# Designing a minibinder for an Aeromonas LysR regulator

The target is a LysR family transcriptional regulator from Aeromonas.

Target sequence: MNIARLKNFTEIVKNNFNISATAEKLYTSQPTLSKQMKMLEEELGQALFTRKGKNLAGLTPMGEQVMELARGVVAQVEQIGQLSLGDQLATSGVLRIATTHTMARYKLCRRSLPNSPAATPR

Starting binder: SNLMRIIMQFFQSMGLTVELISLSEREEDGIHILELEVEYSSGRVERFLFRIREEGDIYYIEIQLVN

Predicted complex (target, then binder):
Amino acid sequence: MNIARLKNFTEIVKNNFNISATAEKLYTSQPTLSKQMKMLEEELGQALFTRKGKNLAGLTPMGEQVMELARGVVAQVEQIGQLSLGDQLATSGVLRIATTHTMARYKLCRRSLPNSPAATPR
Amino acid sequence: SNLMRIIMQFFQSMGLTVELISLSEREEDGIHILELEVEYSSGRVERFLFRIREEGDIYYIEIQLVN
């Protein structure tokens, strides 16, 4: 079970099933978000969304049950993330990370080393 | 922008889903300075200062809370 997909599922529901607007808010693409929802439905073996034509219209009965549980899961995950971020910022005052722009990926790195690209995130 | 995508992916990697409420950007001596206000899923709001230096293929990012 991918927690990121559960979070994205809850965001689509909160944004009235407007997948394009949700993708914009999340700084991702609509095709990426749509694919993640199909993968979530495949993992569960059931559809979570109802459709009207090409558009998402609402939740299936399974989707309603998943949303109720996912709300709790996402809230707990976010509490852990806020605790970690708050502790790191309160302790050091500055959090340092490094990433490559070619991959558009993040790795959390607490230090920059001045001399070595190999000592930067791998 | 690429910088905003990188910033949002940082929050996502921390397990946080945030909505951008406000953003100001400037650049000083090759450092991108972004002050942003974000809202968490809980409704709580925080302000951050991101200082981003691009060196070759790597972005170096410093993150602080702002009062």

All structures and binding outcomes here are computed predictions that await experimental testing.

## Candidate 1: L20I/E62G

Binder Leu20, in strand 1, grazes target Tyr27, while Glu62, in strand 4, rests against target Val94 and forms a salt bridge with Arg96. The variant is predicted to lose affinity, so the starting design remains the baseline. Ile20 behaves much like leucine, but Gly62 only brushes target Leu95 and Leu113. Losing the charge pair probably matters, and glycine may also loosen the strand.

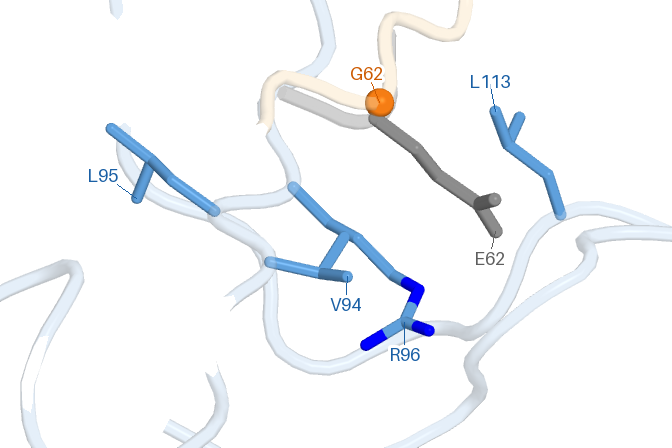
E62G near target Val94, Arg96 and Leu113, with the old side chain gray, the new residue orange and target residues blue. Only one of the repeated predictions is pictured each time, with dashes for its possible hydrogen bonds; the text counts only contacts that most of the models share.

## Candidate 2: G15Q/I61V/E62R

The backbones of binder Gly15 (loop) and Ile61 (strand 4) hydrogen-bond to target Lys7 and Ile97, respectively, and Glu62 pairs with Arg96. This candidate is dropped, as modelled binding is worse. The binder shifts: Val61 pairs with target Leu95, Arg62 reaches Leu113 and Asn115, and binder Tyr59 loses its backbone bond to target Thr99. Repulsion from Arg96 may contribute.

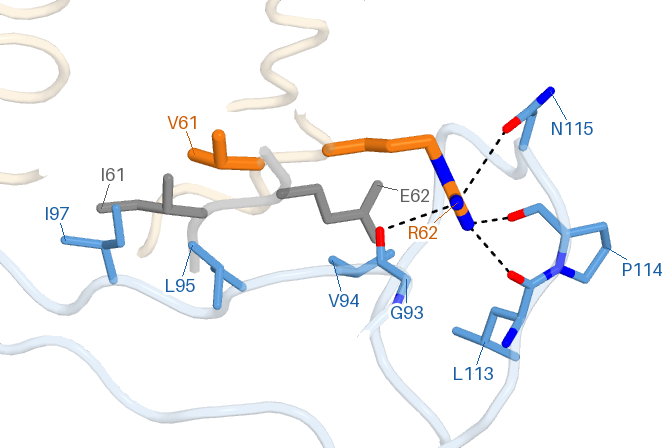
I61V/E62R with target Leu95, Ile97, Leu113 and Asn115.

## Candidate 3: M14F/L16M/E54L

Binder Met14, in the helix, touches target Ser84 and Leu85. Loop residue Leu16 lies against target Glu78, Gly81 and Gln82, and Glu54, in strand 3, skims His101. Together the substitutions are predicted to favor binding, and they enter the baseline. Phe14 additionally reaches target Gly81 and Gln88, Met16 keeps the same partners, and Leu54 has none that lasts. The ring plausibly covers the target helix better, though its contribution is not isolated.

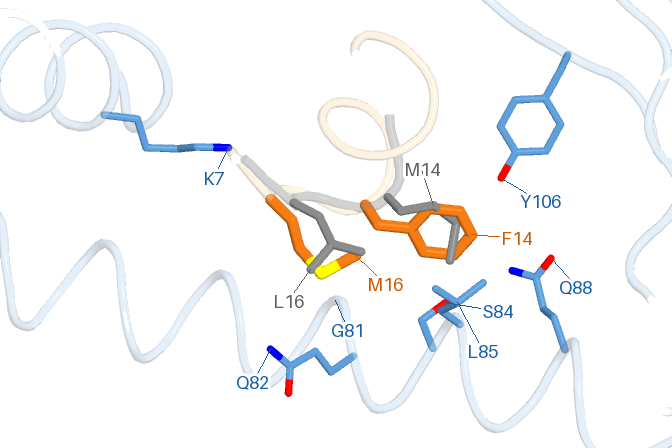
M14F/L16M with target Gly81, Gln82, Ser84, Leu85 and Gln88.

## Candidate 4: M16N/T17R

Binder Met16 nestles against the target helix, while neighboring Thr17 touches target Glu11 and bonds through its backbone to Glu78. After these substitutions, the binder is expected to bind far more loosely, and the baseline stands. Asn16 makes only glancing contact, and Arg17 turns to target Lys7, Asn8 and Leu26. The loop seems to need its nonpolar packing, its backbone bond, or both.

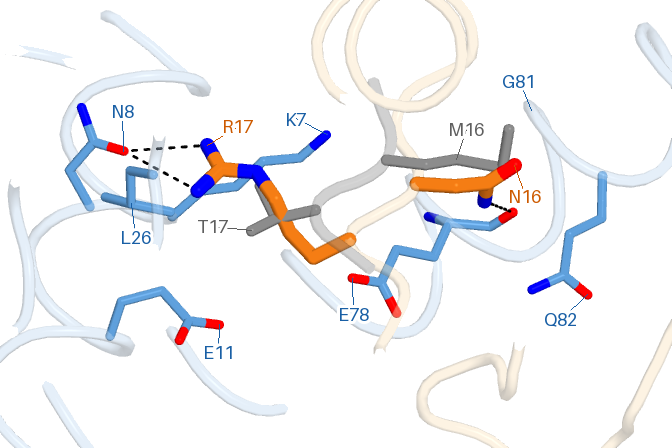
M16N/T17R with target Lys7, Asn8, Leu26, Glu78 and Gln82.

## Candidate 5: I61Y/E62Y

Binder Ile61 pairs with target Ile97, and Glu62 in this baseline engages Leu113 and Ser116 as well as Val94 and Arg96. The prediction is much looser binding than the baseline, which is retained. No reliable bound arrangement emerges, so contacts cannot explain the result. Two bulky rings might crowd the paired strands, and the negative charge is gone.

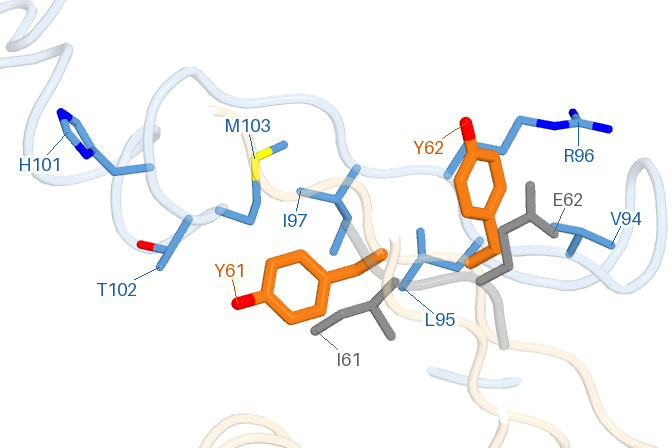
I61Y/E62Y with target Val94, Leu95, Arg96 and Ile97.

## Candidate 6: F14Y/R53P

Binder Phe14 covers the target helix around Leu85, and Arg53, in strand 3, touches target Pro114 near the like-charged Arg111. The variant loses predicted affinity and is set aside. Tyr14 preserves the packing and adds a hydrogen bond to target Gln88, but Pro53 disengages and binder Ile31 leaves target Leu113. Proline, lacking a backbone NH, may distort the strand.

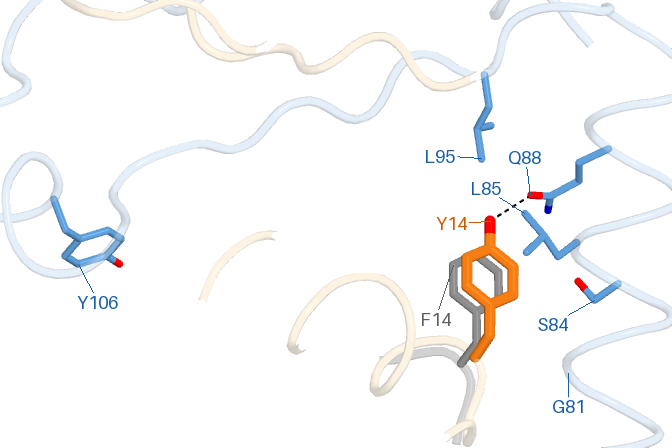
F14Y with target Gly81, Ser84, Leu85 and Gln88.

## Candidate 7: M16A/Y60N

Binder Met16 sits over target Gly81, and Tyr60, in strand 4, contacts Ala98, Cys109 and Arg111. This pair is discarded, with computed binding far worse. The complex is too uncertain to interpret, although shrinking two large side chains could weaken both patches at once.

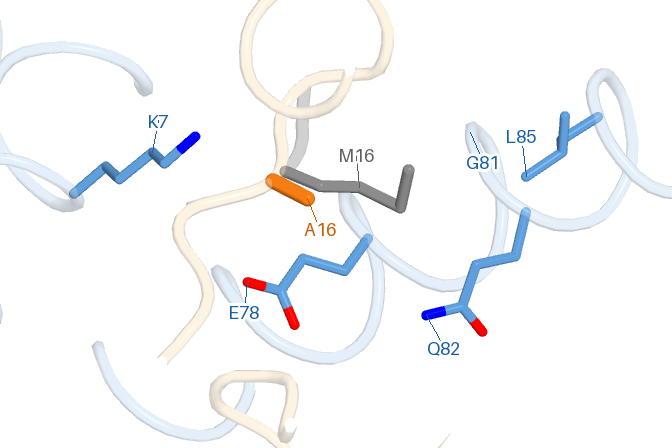
M16A with target Glu78, Gly81 and Gln82.

## Candidate 8: L34F/R44E/I61L

Binder Leu34, in strand 2, has no stable target partner, Arg44, in strand 3, hydrogen-bonds to target Gln82, and Ile61 lies against Ile97. The substitutions have a neutral predicted influence on binding and are not carried forward. Phe34 stays uninvolved, Glu44 still bonds to Gln82, and Leu61 keeps the strand pairing while adding target Met103. Glutamine both donates and accepts hydrogen bonds, which may explain why either charge works at 44.

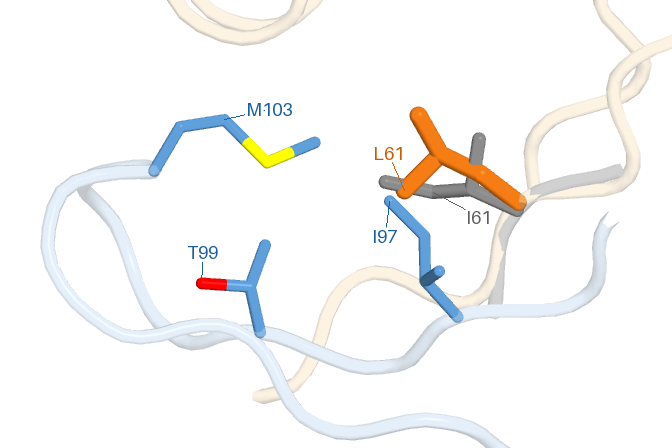
I61L with target Ile97, Thr99 and Met103.

## Candidate 9: R5F/M16L

Binder Arg5, in the helix, touches target Tyr27 and bonds to the His101 backbone, while Met16 contacts Glu78, Gly81 and Gln82. After both substitutions, the binder is expected to bind as before, so the baseline is unchanged. Phe5 only grazes Tyr27, and Leu16 keeps methionine's partners. Arg5 appears replaceable, and either nonpolar side chain seems adequate at 16.

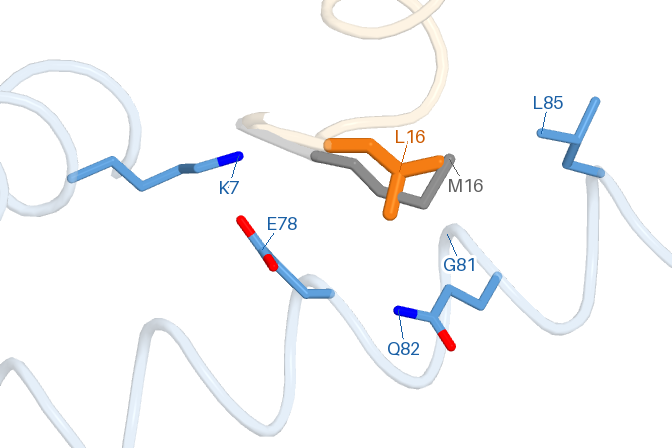
M16L with target Glu78, Gly81 and Gln82.

## Candidate 10: I6M/E62D

Binder Ile6, in the helix, has no persistent target contact here, whereas Glu62 links target Arg96 with Leu113 and Ser116. The prediction is far weaker binding, and the baseline stays. Met6 remains disengaged. Asp62 keeps the salt bridge but loses Leu113 and Ser116, and binder Phe10 leaves target Ile97 and Tyr106. Reach may matter as well as charge at 62, although Met6 could also disturb the helix.

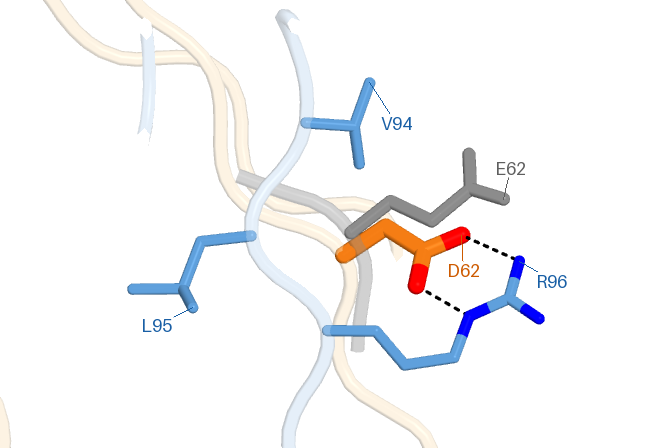
E62D with target Val94, Leu95 and Arg96, the old binder superimposed on the new pose.

## Candidate 11: M8V/L65R

Binder Met8, in the helix, touches target Tyr27, and Leu65, in strand 4, touches Leu89. The variant gains predicted affinity and becomes the baseline. Both new residues keep those partners, arginine presumably through its nonpolar stem. Binder Gln12 regains a bond to the target Leu26 backbone, and Phe10 trades target Tyr106 for Met103. The helix may settle better, but the contacts offer no clear cause.

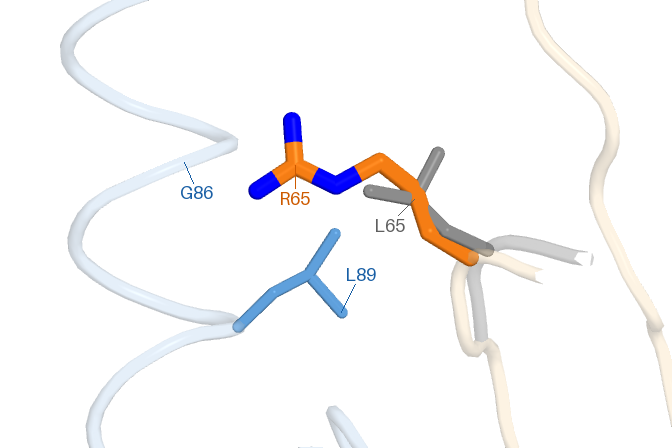
L65R with target Gly86 and Leu89.

## Candidate 12: V18P/I58T

Binder Val18, in a loop, has no lasting target contact, and Ile58, in strand 4, brushes target Ala98 and Thr99. This pair is kept, since modelled binding improves. Pro18 remains out of contact and Thr58 stays peripheral, but binder Glu19 gains a salt bridge to target Lys14. Proline might stiffen the loop in a useful shape, though neither substitution is tested alone.

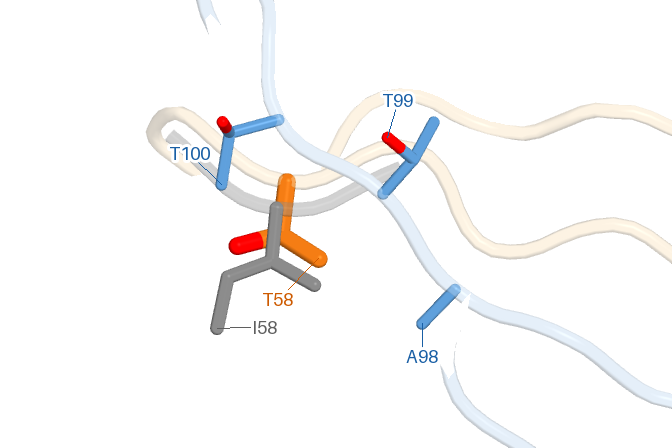
I58T with target Ala98, Thr99 and Thr100.

## Candidate 13: F10G/I61L

Binder Phe10, in the helix, sits among target Leu85, Leu95, Ile97 and Tyr106, and Ile61 also touches the last two. The substitutions are predicted to strongly disfavor binding and are rejected. Gly10 retains only a backbone bond to Tyr106, while Leu61 still pairs with Ile97. Since candidate 8 tolerates I61L, the likelier cause is glycine, which empties a hydrophobic site and can destabilize a helix.

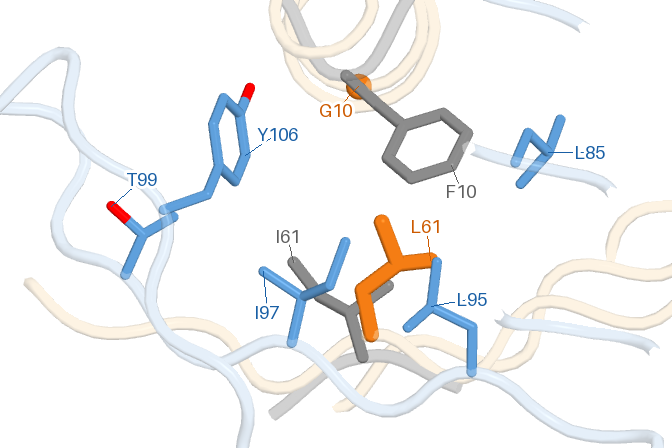
F10G/I61L with target Leu85, Leu95, Ile97 and Tyr106.

## Candidate 14: R51K/Y59K

Binder Arg51, in strand 3, touches target Leu113 and bonds to the Pro114 backbone. Tyr59, in strand 4, pairs with target Thr99 and leans on His101. After these substitutions, the binder is expected to bind more loosely, leaving the baseline in place. Lys59 keeps the pairing, but Lys51 disengages and binder Ile31, Tyr60 and Ile61 lose some packing. A weaker hold on the target loop around Leu113 may contribute.

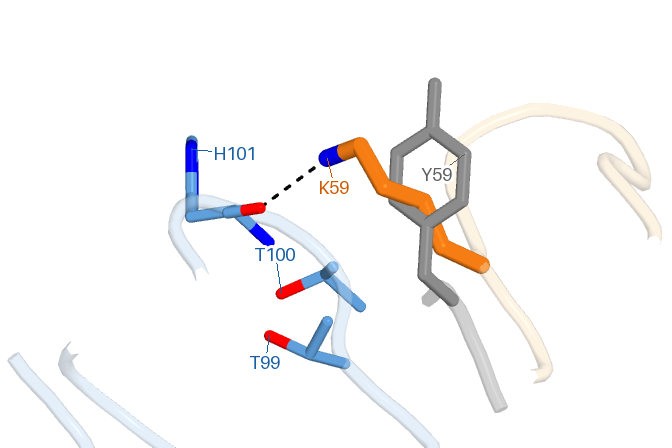
Y59K with target Thr99, Thr100 and His101.

## Candidate 15: S41M/R44Q

Binder Ser41, in a loop, hydrogen-bonds to target Glu78, as Arg44 does to Gln82. The prediction is tighter binding, and both substitutions join the baseline. Met41 keeps the backbone bond to Glu78 and extends onto target Thr10, Arg71, Val74 and Ala75, while Gln44 still bonds to Gln82. The added packing is a plausible cause, though its effect is not separated from that of R44Q.

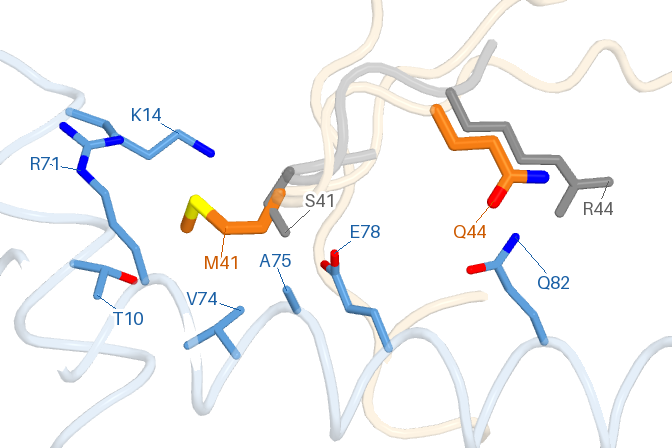
S41M/R44Q with target Thr10, Arg71, Val74, Ala75, Glu78 and Gln82.

## Candidate 16: Q12Y/Y60H

Binder Gln12, in the helix, bonds to the target Leu26 backbone, and Tyr60 rests on Ala98 and Cys109. The variant loses computed affinity and is not adopted. Tyr12 merely skims target Ala4, His60 only brushes Ile97 and Ala98, and binder Ile31 leaves the target loop. Both the missing hydrogen bond and the smaller, more polar ring at 60 could be responsible.

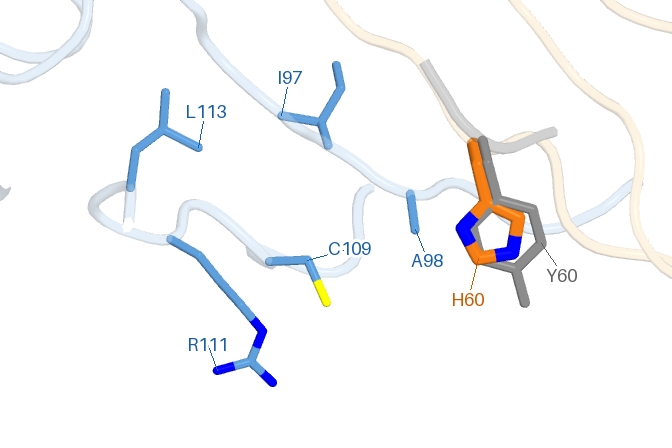
Y60H with target Ile97, Ala98 and Cys109.

## Candidate 17: Y40L/M41L

Binder Tyr40, in strand 2, contacts target Glu78 and Gln82, while Met41 spans Thr10, Arg71, Val74 and Ala75. This pair is dropped for worse predicted binding. Leu40 keeps its partners, but Leu41 no longer reaches Thr10 or Arg71. Branched leucine may be too short for this patch, although losing the ring at 40 could also matter.

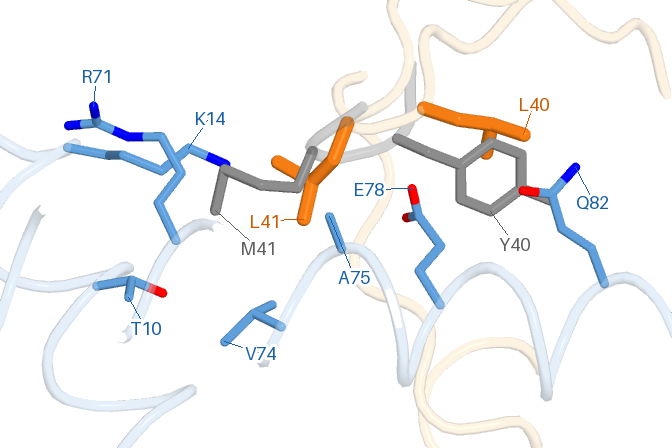
Y40L/M41L with target Thr10, Arg71, Val74, Glu78 and Gln82.

## What the predictions favor

The best design is candidate 15, carrying M8V/M14F/L16M/V18P/S41M/R44Q/E54L/I58T/L65R. It is predicted to bind far better than the starting binder, with a confidently modelled interface.

Final binder: SNLMRIIVQFFQSFGMTPELISLSEREEDGIHILELEVEYMSGQVERFLFRIRLEGDTYYIEIQRVN

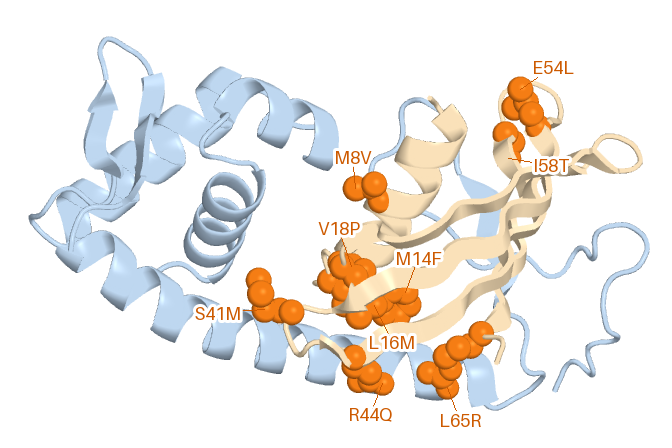
The final complex, with the target pale blue, the binder pale orange and substituted side chains as orange spheres.

The predictions favor a binder whose residues 59, 61 and 63 pair backbone to backbone with target Thr99, Ile97 and Leu95. Along this strand, they favor tyrosine at 60, isoleucine or leucine at 61, and glutamate at 62, which both complements target Arg96 and reaches Leu113 and Ser116. Binder Arg51 and Arg53 contact that same target loop.

Nonpolar packing supplies much of the rest: binder Phe10 among target Leu85, Leu95 and Ile97, Phe14 and methionine or leucine at 16 along the target helix, and long, flexible Met41 near target Val74. Binder position 44 accepts varied hydrogen-bonding side chains.

Because substitutions come in groups, individual preferences remain inferences. The predictions argue against removing the ring at 10, small or polar residues at 16 and 60, proline within strand 3, paired tyrosines at 61 and 62, and shortening, neutralizing or reversing the charge of Glu62.